# Tuning a minibinder against a DUF985 protein

Our target is a DUF985 domain-containing protein from Jatrophihabitans.

Target sequence: MTTLDPRALGMQPHPEGGWYRETWRHEATVETPAGTRPLATCVAFLLEPGQHSAWHRVRSPELWLWQGGGALLLTVGGTADAPVAGAEVRLDVGGQHLVQGEEWQTARPAGAEAVLVACVVSPGFDFADFSLAPA

Starting binder: DKKIKVLIKMLKMFIKNLIELIKELAEAISSGGDEEEIEQIIENIKTIIRWIIAAIKKLIKAIEEELEEQQ

Modelled complex:
């Protein structure tokens, strides 16, 4: 593959920024306080140079697993009503990081290369659980 | 209300994505695309429909909360 093209990879734009494609949705479900969810979901997520994943949070824990391209910088922002930038984690070959449920998170490529990650959410992702920080 | 404005913006993006996915599906069918490609487009459509429904529910809740504040 000479370049990463999100449209050729079957990806769609994400409200947080970047591109996604859901690659796995567990057929079994679990009841959560916010409603029924799949046991797990996985998306492929791509950030092109100059893009970033805006500050957001998800009710469920989210596992970031590096898949290819350049390194990713992932910053967590606490669990208050607004994010406060905290620890920054670098993800590259073999790297992964678990963001806790309700923990604010943001991400960007570390350099000039696009970054591909997988994000596993369990209990599985639903947009009802997703929030962007105010601008 | 900033929350309502953000939700409307996201909903517009989701609807635009759905329209583009439907167009991709029609093109894949008319060109004799393989079954795996067509199935993937259908799964993407299912995902965006779930997100649209969730966004509408969040929007309604946000509007109801704003109306309560007007008391």
């Amino acid at each position: 593959m000479t370049t990463l093209d999100p449209r050729a990879l079957g990806m769609q734009p994400h409200p947080e920024g970047g591109w996604y494609r859901e690659t796995w949705r567990h057929e079994a479900t679990v009841e959560t306080p916010a409603g029924t969810r799949p046991l797990a979901t996985c998306v492929a997520f791509l950030l092109e140079p100059g893009q970033h994943s805006a500050w957001h949070r998800v009710r469920s824990p989210e596992l970031w697993l590096w898949q290819g391209g350049g390194a990713l910088l992932l910053t967590v922002g606490g669990t208050a009503d607004a994010p406060v930038a905290g620890a920054e984690v670098r993800l590259d070959v073999g790297g992964q990081h678990l963001v806790q449920g309700e923990e604010w998170q943001t991400a960007r490529p570390a350099g000039a290369e696009a970054v591909l990650v997988a994000c596993v959410v369990s209990p599985g992702f639903d947009f009802a659980d997703f929030s962007l920080a105010p601008a | 209300d900033k929350k309502i404005k953000v939700l409307i913006k996201m909903l517009k993006m989701f609807i635009k994505n759905l329209i583009e996915l439907i167009k991709e599906l029609a093109e894949a069918i008319s060109s004799g695309g393989d079954e795996e490609e067509i199935e993937q487009i259908i799964e993407n459509i299912k995902t965006i429909i779930r997100w649209i429904i969730a966004a509408i529910k969040k929007l309604i809740k946000a509007i109801e909360e704003e109306l309560e504040e007007q008391q």

Every structure and binding effect here is computed, not measured.

## The polar contacts along both helices

Trial 1 is E20Q, on the binder's helix 1, and the variant shows essentially unchanged predicted binding. The glutamate forms a salt bridge with target R7, which glutamine only grazes, so that bridge seems to be worth little. The starting design remains the running best.

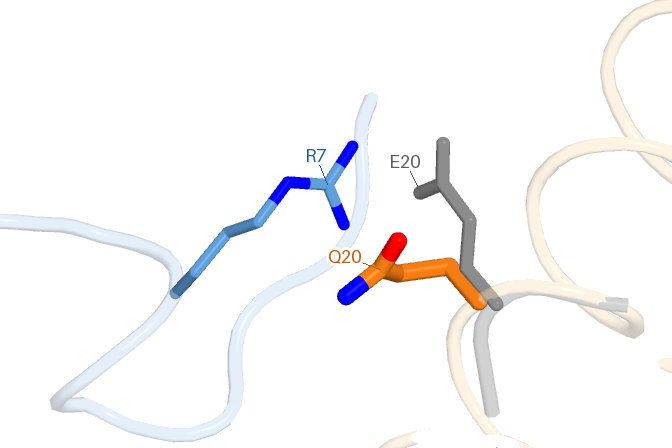
E20Q beside target R7, with the old side chain in gray, the new one in orange and the target's residues in blue. Each close-up shows one of several predicted models, with close polar atoms joined by dashes; the discussion ignores those that don't recur across predictions.

Under N44I, on helix 2, predicted binding is far worse. The asparagine hydrogen-bonds to the backbone of target G10. With isoleucine we get no reliable complex to inspect, so we can only suspect that a branched, nonpolar side chain suits this polar spot poorly.

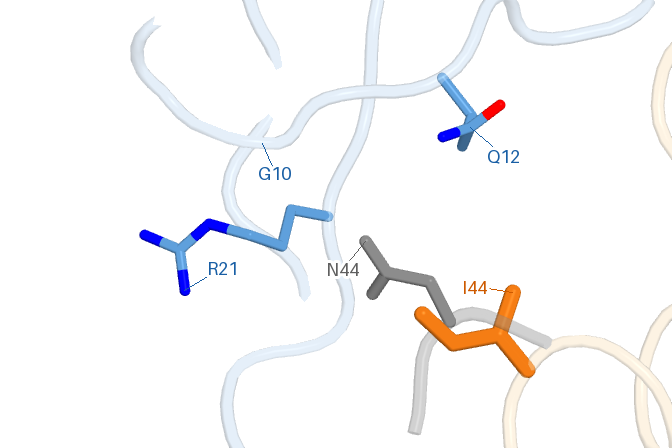
N44I with target G10, Q12 and R21.

The modeled complex suggests that N17S leaves binding about where it was. Serine trades a hydrogen bond to the backbone of target P13 for one to target Q12. Meanwhile, binder T47 gains a bond to target E22, and binder N44 loses its bond to target G10. The exchanges appear to cancel, and we keep the asparagine.

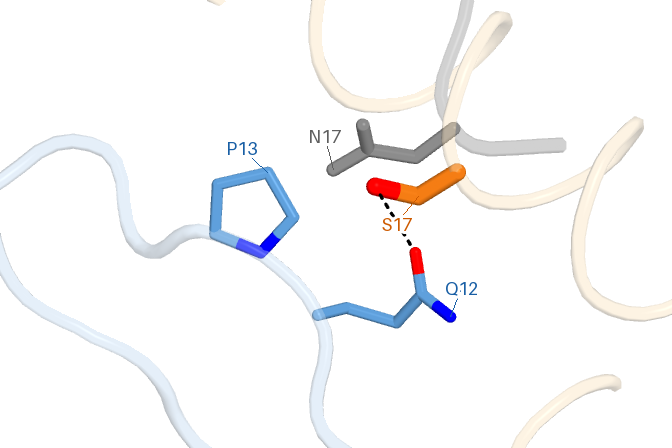
N17S with target Q12 and P13.

Trial 4 combines E24L, Q40W and W51Y, and the predicted verdict is an impaired binder. Leucine has no stable contact, the new tryptophan lies against target G10 and R21 without glutamine's hydrogen bond, and tyrosine gives up target H14. Binder N44 also loses its hydrogen bond, and binder R50 its salt bridge. We can't single out a cause.

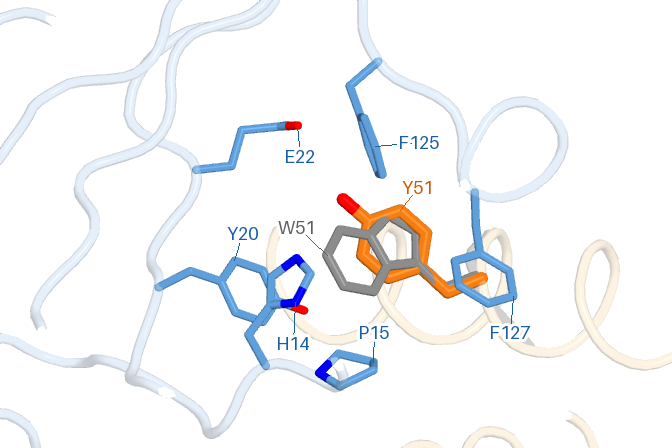
W51Y among target H14, P15, Y20, E22, F125 and F127.

The R50M variant shows reduced predicted binding. Arginine pairs with target E22 and rests against target R25, despite their like charges. Neutral methionine holds neither, and binder N44 and W51 lose contacts too. The salt bridge plausibly helps to seat helix 2.

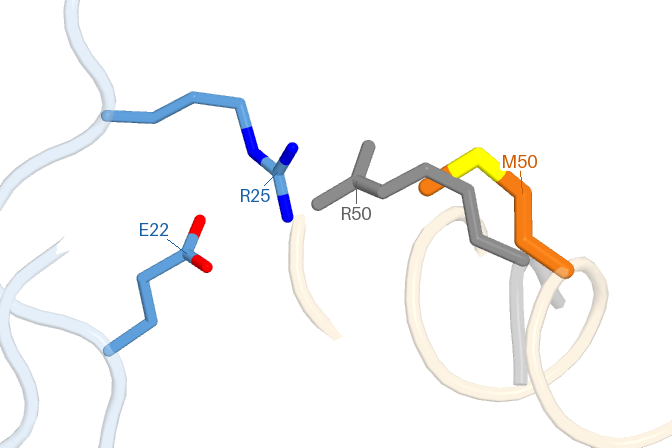
R50M with target E22 and R25.

## Around target P15, F127 and R21

Under F14Y, E20Y and L21M together, predicted binding is far worse. The original binder residues meet, respectively, target P15 and F127, target R7 and target Q12. The variant can't be placed with confidence, so its contacts offer no explanation.

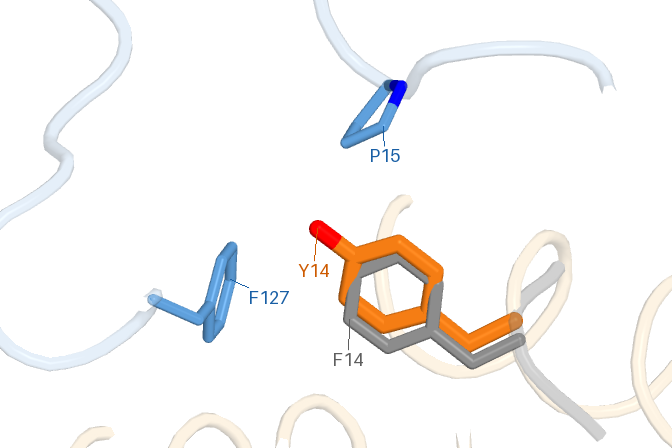
F14Y with target P15 and F127.

Trial 7 pairs F14Y with I48F, and the modeling suggests much looser binding, again with no trustworthy arrangement. Perhaps tyrosine's hydroxyl is unwelcome against the nonpolar P15 and F127 of the target. But binder I48, which only skims target Y20, also grows bulkier, so F14Y isn't isolated.

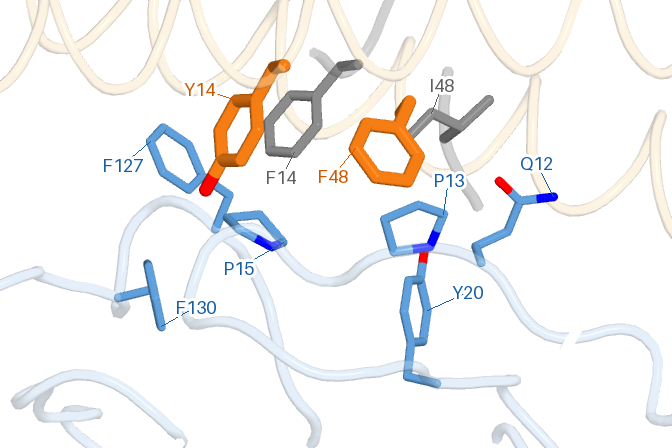
F14Y and I48F with target Q12, P13, P15, Y20, F127 and F130.

For Q40I, on helix 2, the predicted verdict is an improved binder. Glutamine both touches target R21 and hydrogen-bonds to it, while isoleucine keeps only the packing. Remember that arginine has a long hydrocarbon stem, which a nonpolar neighbor may cover more favorably. Q40I enters the running best.

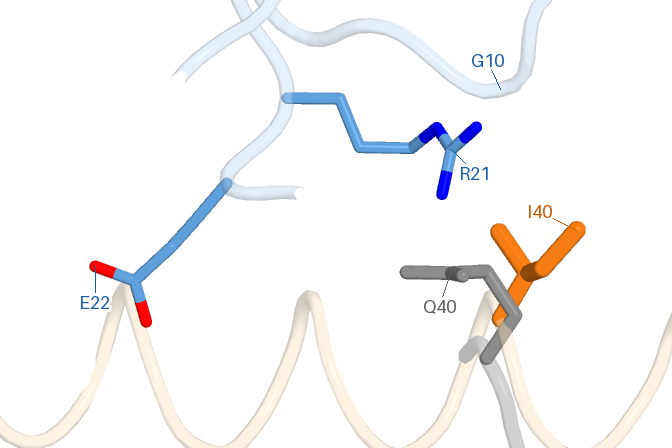
Q40I with target G10, R21 and E22.

The variant with E24R, R50Q and A55V shows sharply reduced predicted binding and no dependable pose. It puts a positive charge near target R7, removes the charge that pairs with target E22, and enlarges an alanine lying against target F127. Any of these could hurt.

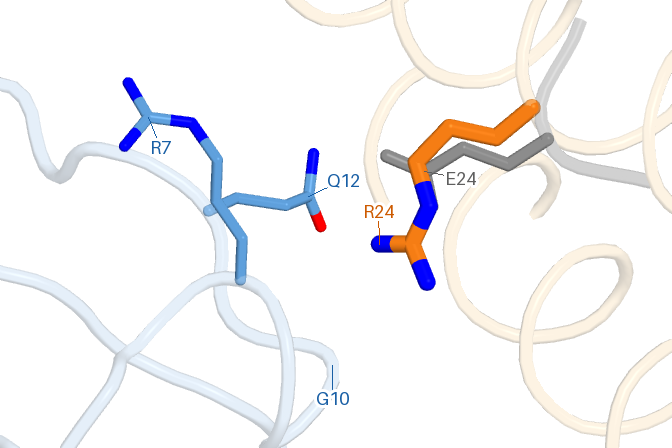
E24R with target R7, G10 and Q12.

## The target's stretch from Q12 to R25

Under N17D, predicted binding is worse. Aspartate still touches target P13, but the backbone hydrogen bond is gone. Asparagine can donate such a bond, as can the serine tolerated earlier. Charged aspartate can't, which suggests that this position needs a donor.

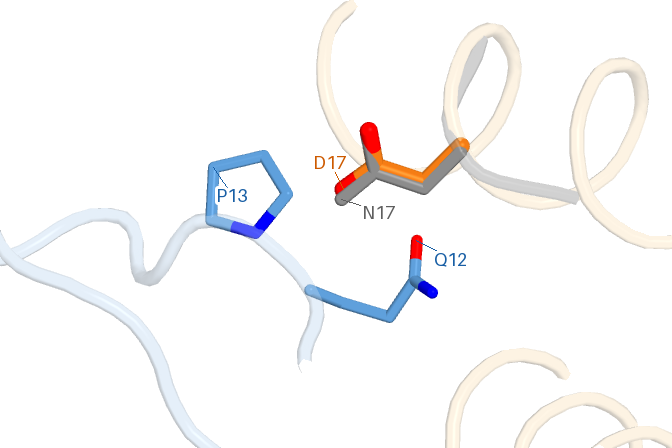
N17D with target Q12 and P13.

The modeled complex suggests that M13L with N17H loosens binding. Methionine lies across target P13, H14 and P15, whereas leucine finds no lasting contact. Histidine reaches target P13 but, although it can donate, makes no hydrogen bond there. New packing along helix 2 apparently fails to compensate.

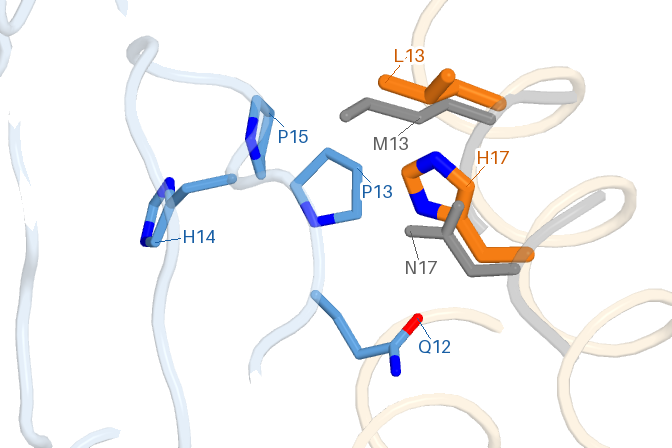
M13L and N17H with target Q12, P13, H14 and P15.

Trial 12 brings M13V, L21N and W51N, and the predicted verdict is an improved binder. Valine keeps hold of target P13 and P15. At binder position 21, asparagine turns simple contact with target Q12 into a hydrogen bond. At 51, tryptophan's broad contact with target H14, Y20, F125 and F127 gives way to a hydrogen bond with that Y20. Elsewhere, binder V6 reaches target L132, and binder N17 and N44 settle against target Q12.

Well-matched polar partners may outweigh sheer bulk here, though no edit can take the credit alone. All three join the running best.

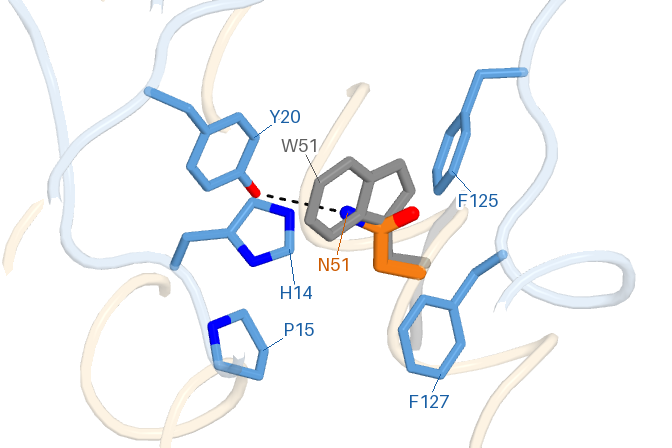
W51N among target H14, P15, Y20, F125 and F127.

The R50V variant shows greatly reduced predicted binding. Short, neutral valine loses both target E22 and R25, and binder N17, I40 and N44 lose packing as well. As with methionine, the effects spread, consistent with arginine serving as an anchor.

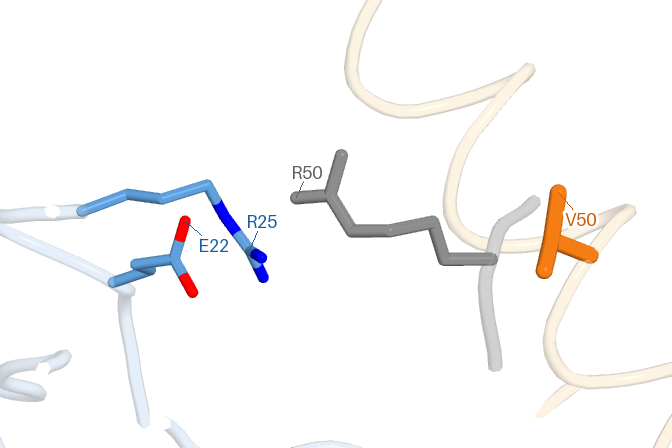
R50V with target E22 and R25.

Under F14L and N44V, predicted binding is far worse, and no credible complex emerges. Leucine removes the aromatic ring facing target P15 and F127, and valine's side chain can't bond to target G10. Both positions figured in earlier setbacks, but we can't separate their effects here.

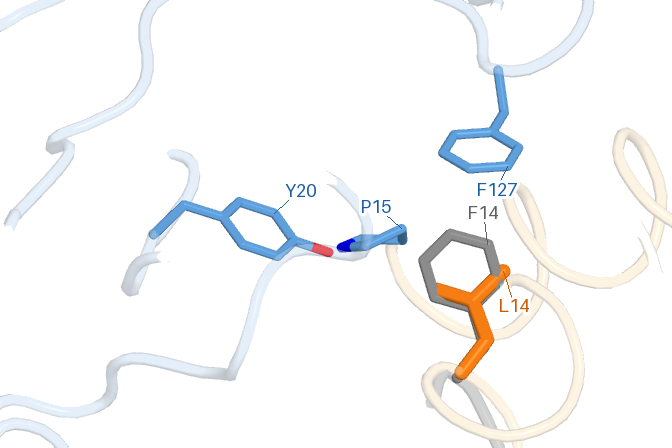
F14L with target P15, Y20 and F127.

## The target's stretch from F127 to L132

The modeled complex suggests that M10Q, I48V and R50I together loosen binding. Methionine spans target P15, F127, F130 and L132, while the more polar glutamine keeps only P15 and F127. Valine largely withdraws from target Q12, and isoleucine forfeits the bridge to target E22. Losing the arginine might be explanation enough.

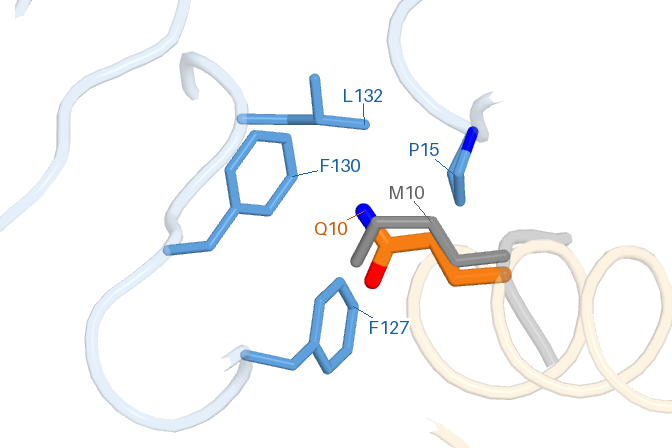
M10Q with target P15, F127, F130 and L132.

For M10F with K58Y, the predicted verdict is a severely impaired binder. Phenylalanine retains all of methionine's partners. Lysine, however, hydrogen-bonds to the backbone of target F127 and F130 and leans on target F127 and A128, and tyrosine preserves none of that. Suspicion falls on K58Y, although the rigid ring at binder position 10 may contribute.

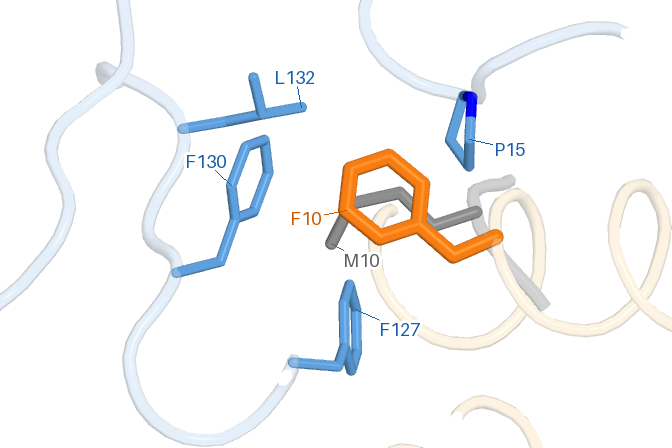
M10F with target P15, F127, F130 and L132.

The variant with V6I and I48T shows improved predicted binding. Isoleucine stays against target L132, offering a little more nonpolar surface. Threonine's hydroxyl converts contact with target Q12 into a hydrogen bond, echoing L21N, and binder T47 now meets target Y20. Either edit could be responsible, and both enter the running best.

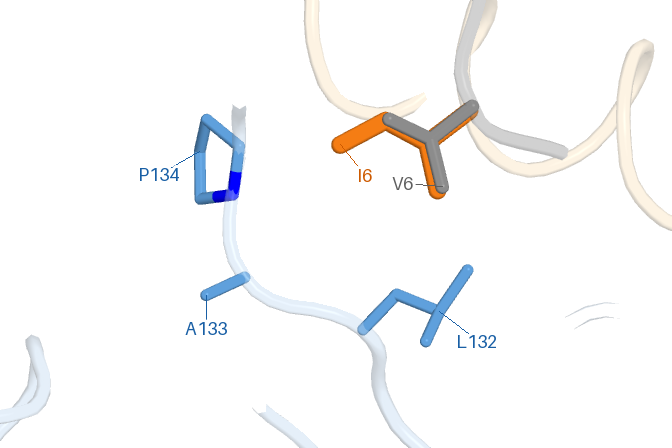
V6I with target L132, A133 and P134.

Under M10Q, I40F and R50M, predicted binding is far worse. Glutamine loses target F130, phenylalanine stays on target R21, and methionine gives up the bridge to target E22. That missing bridge is a familiar suspect, though the other edits may add to the cost.

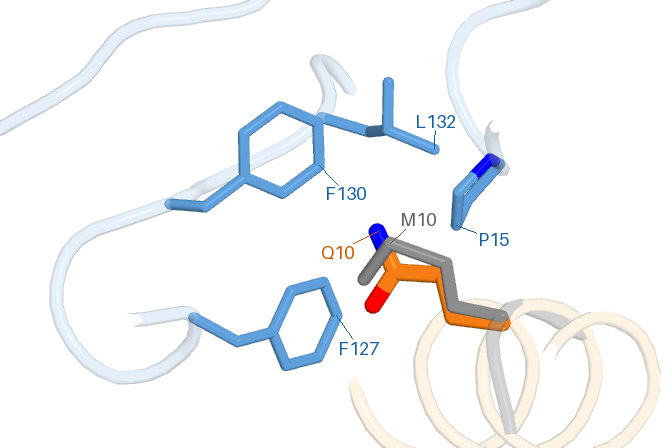
M10Q beside target P15, F127, F130 and L132.

## The whole interface

The overall best design comes from trial 17. It carries V6I, M13V, L21N, Q40I, I48T and W51N, has a confidently modeled interface, and is predicted to bind far better than the start.

Final binder: DKKIKILIKMLKVFIKNLIENIKELAEAISSGGDEEEIEIIIENIKTTIRNIIAAIKKLIKAIEEELEEQQ

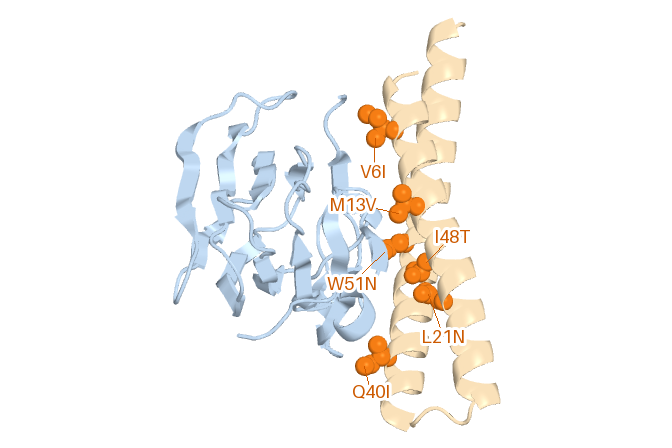
The final complex, with the target in pale blue, the binder in pale orange and the side chains that differ from the start as orange spheres.

So what does this target want? On its nonpolar surface around P15, F127, F130 and L132, the predictions favor a binder with hydrophobic I6, M10, V13 and F14, small A54 and A55, and K58 bonding to the target backbone. That evidence comes from contacts and combined edits, so it is less certain for any one position.

On the polar side, they favor modest hydrogen-bonding side chains: binder N21 and T48 for target Q12, binder N51 for target Y20, binder N44 for the backbone of target G10, and asparagine or serine at binder position 17. Single edits support isoleucine at 40, against target R21, and arginine at 50, paired with target E22.

The predictions argue against a neutral replacement for binder R50, a branched nonpolar residue at 44 and aspartate at 17. More tentatively, they also argue against replacing binder F14 or K58.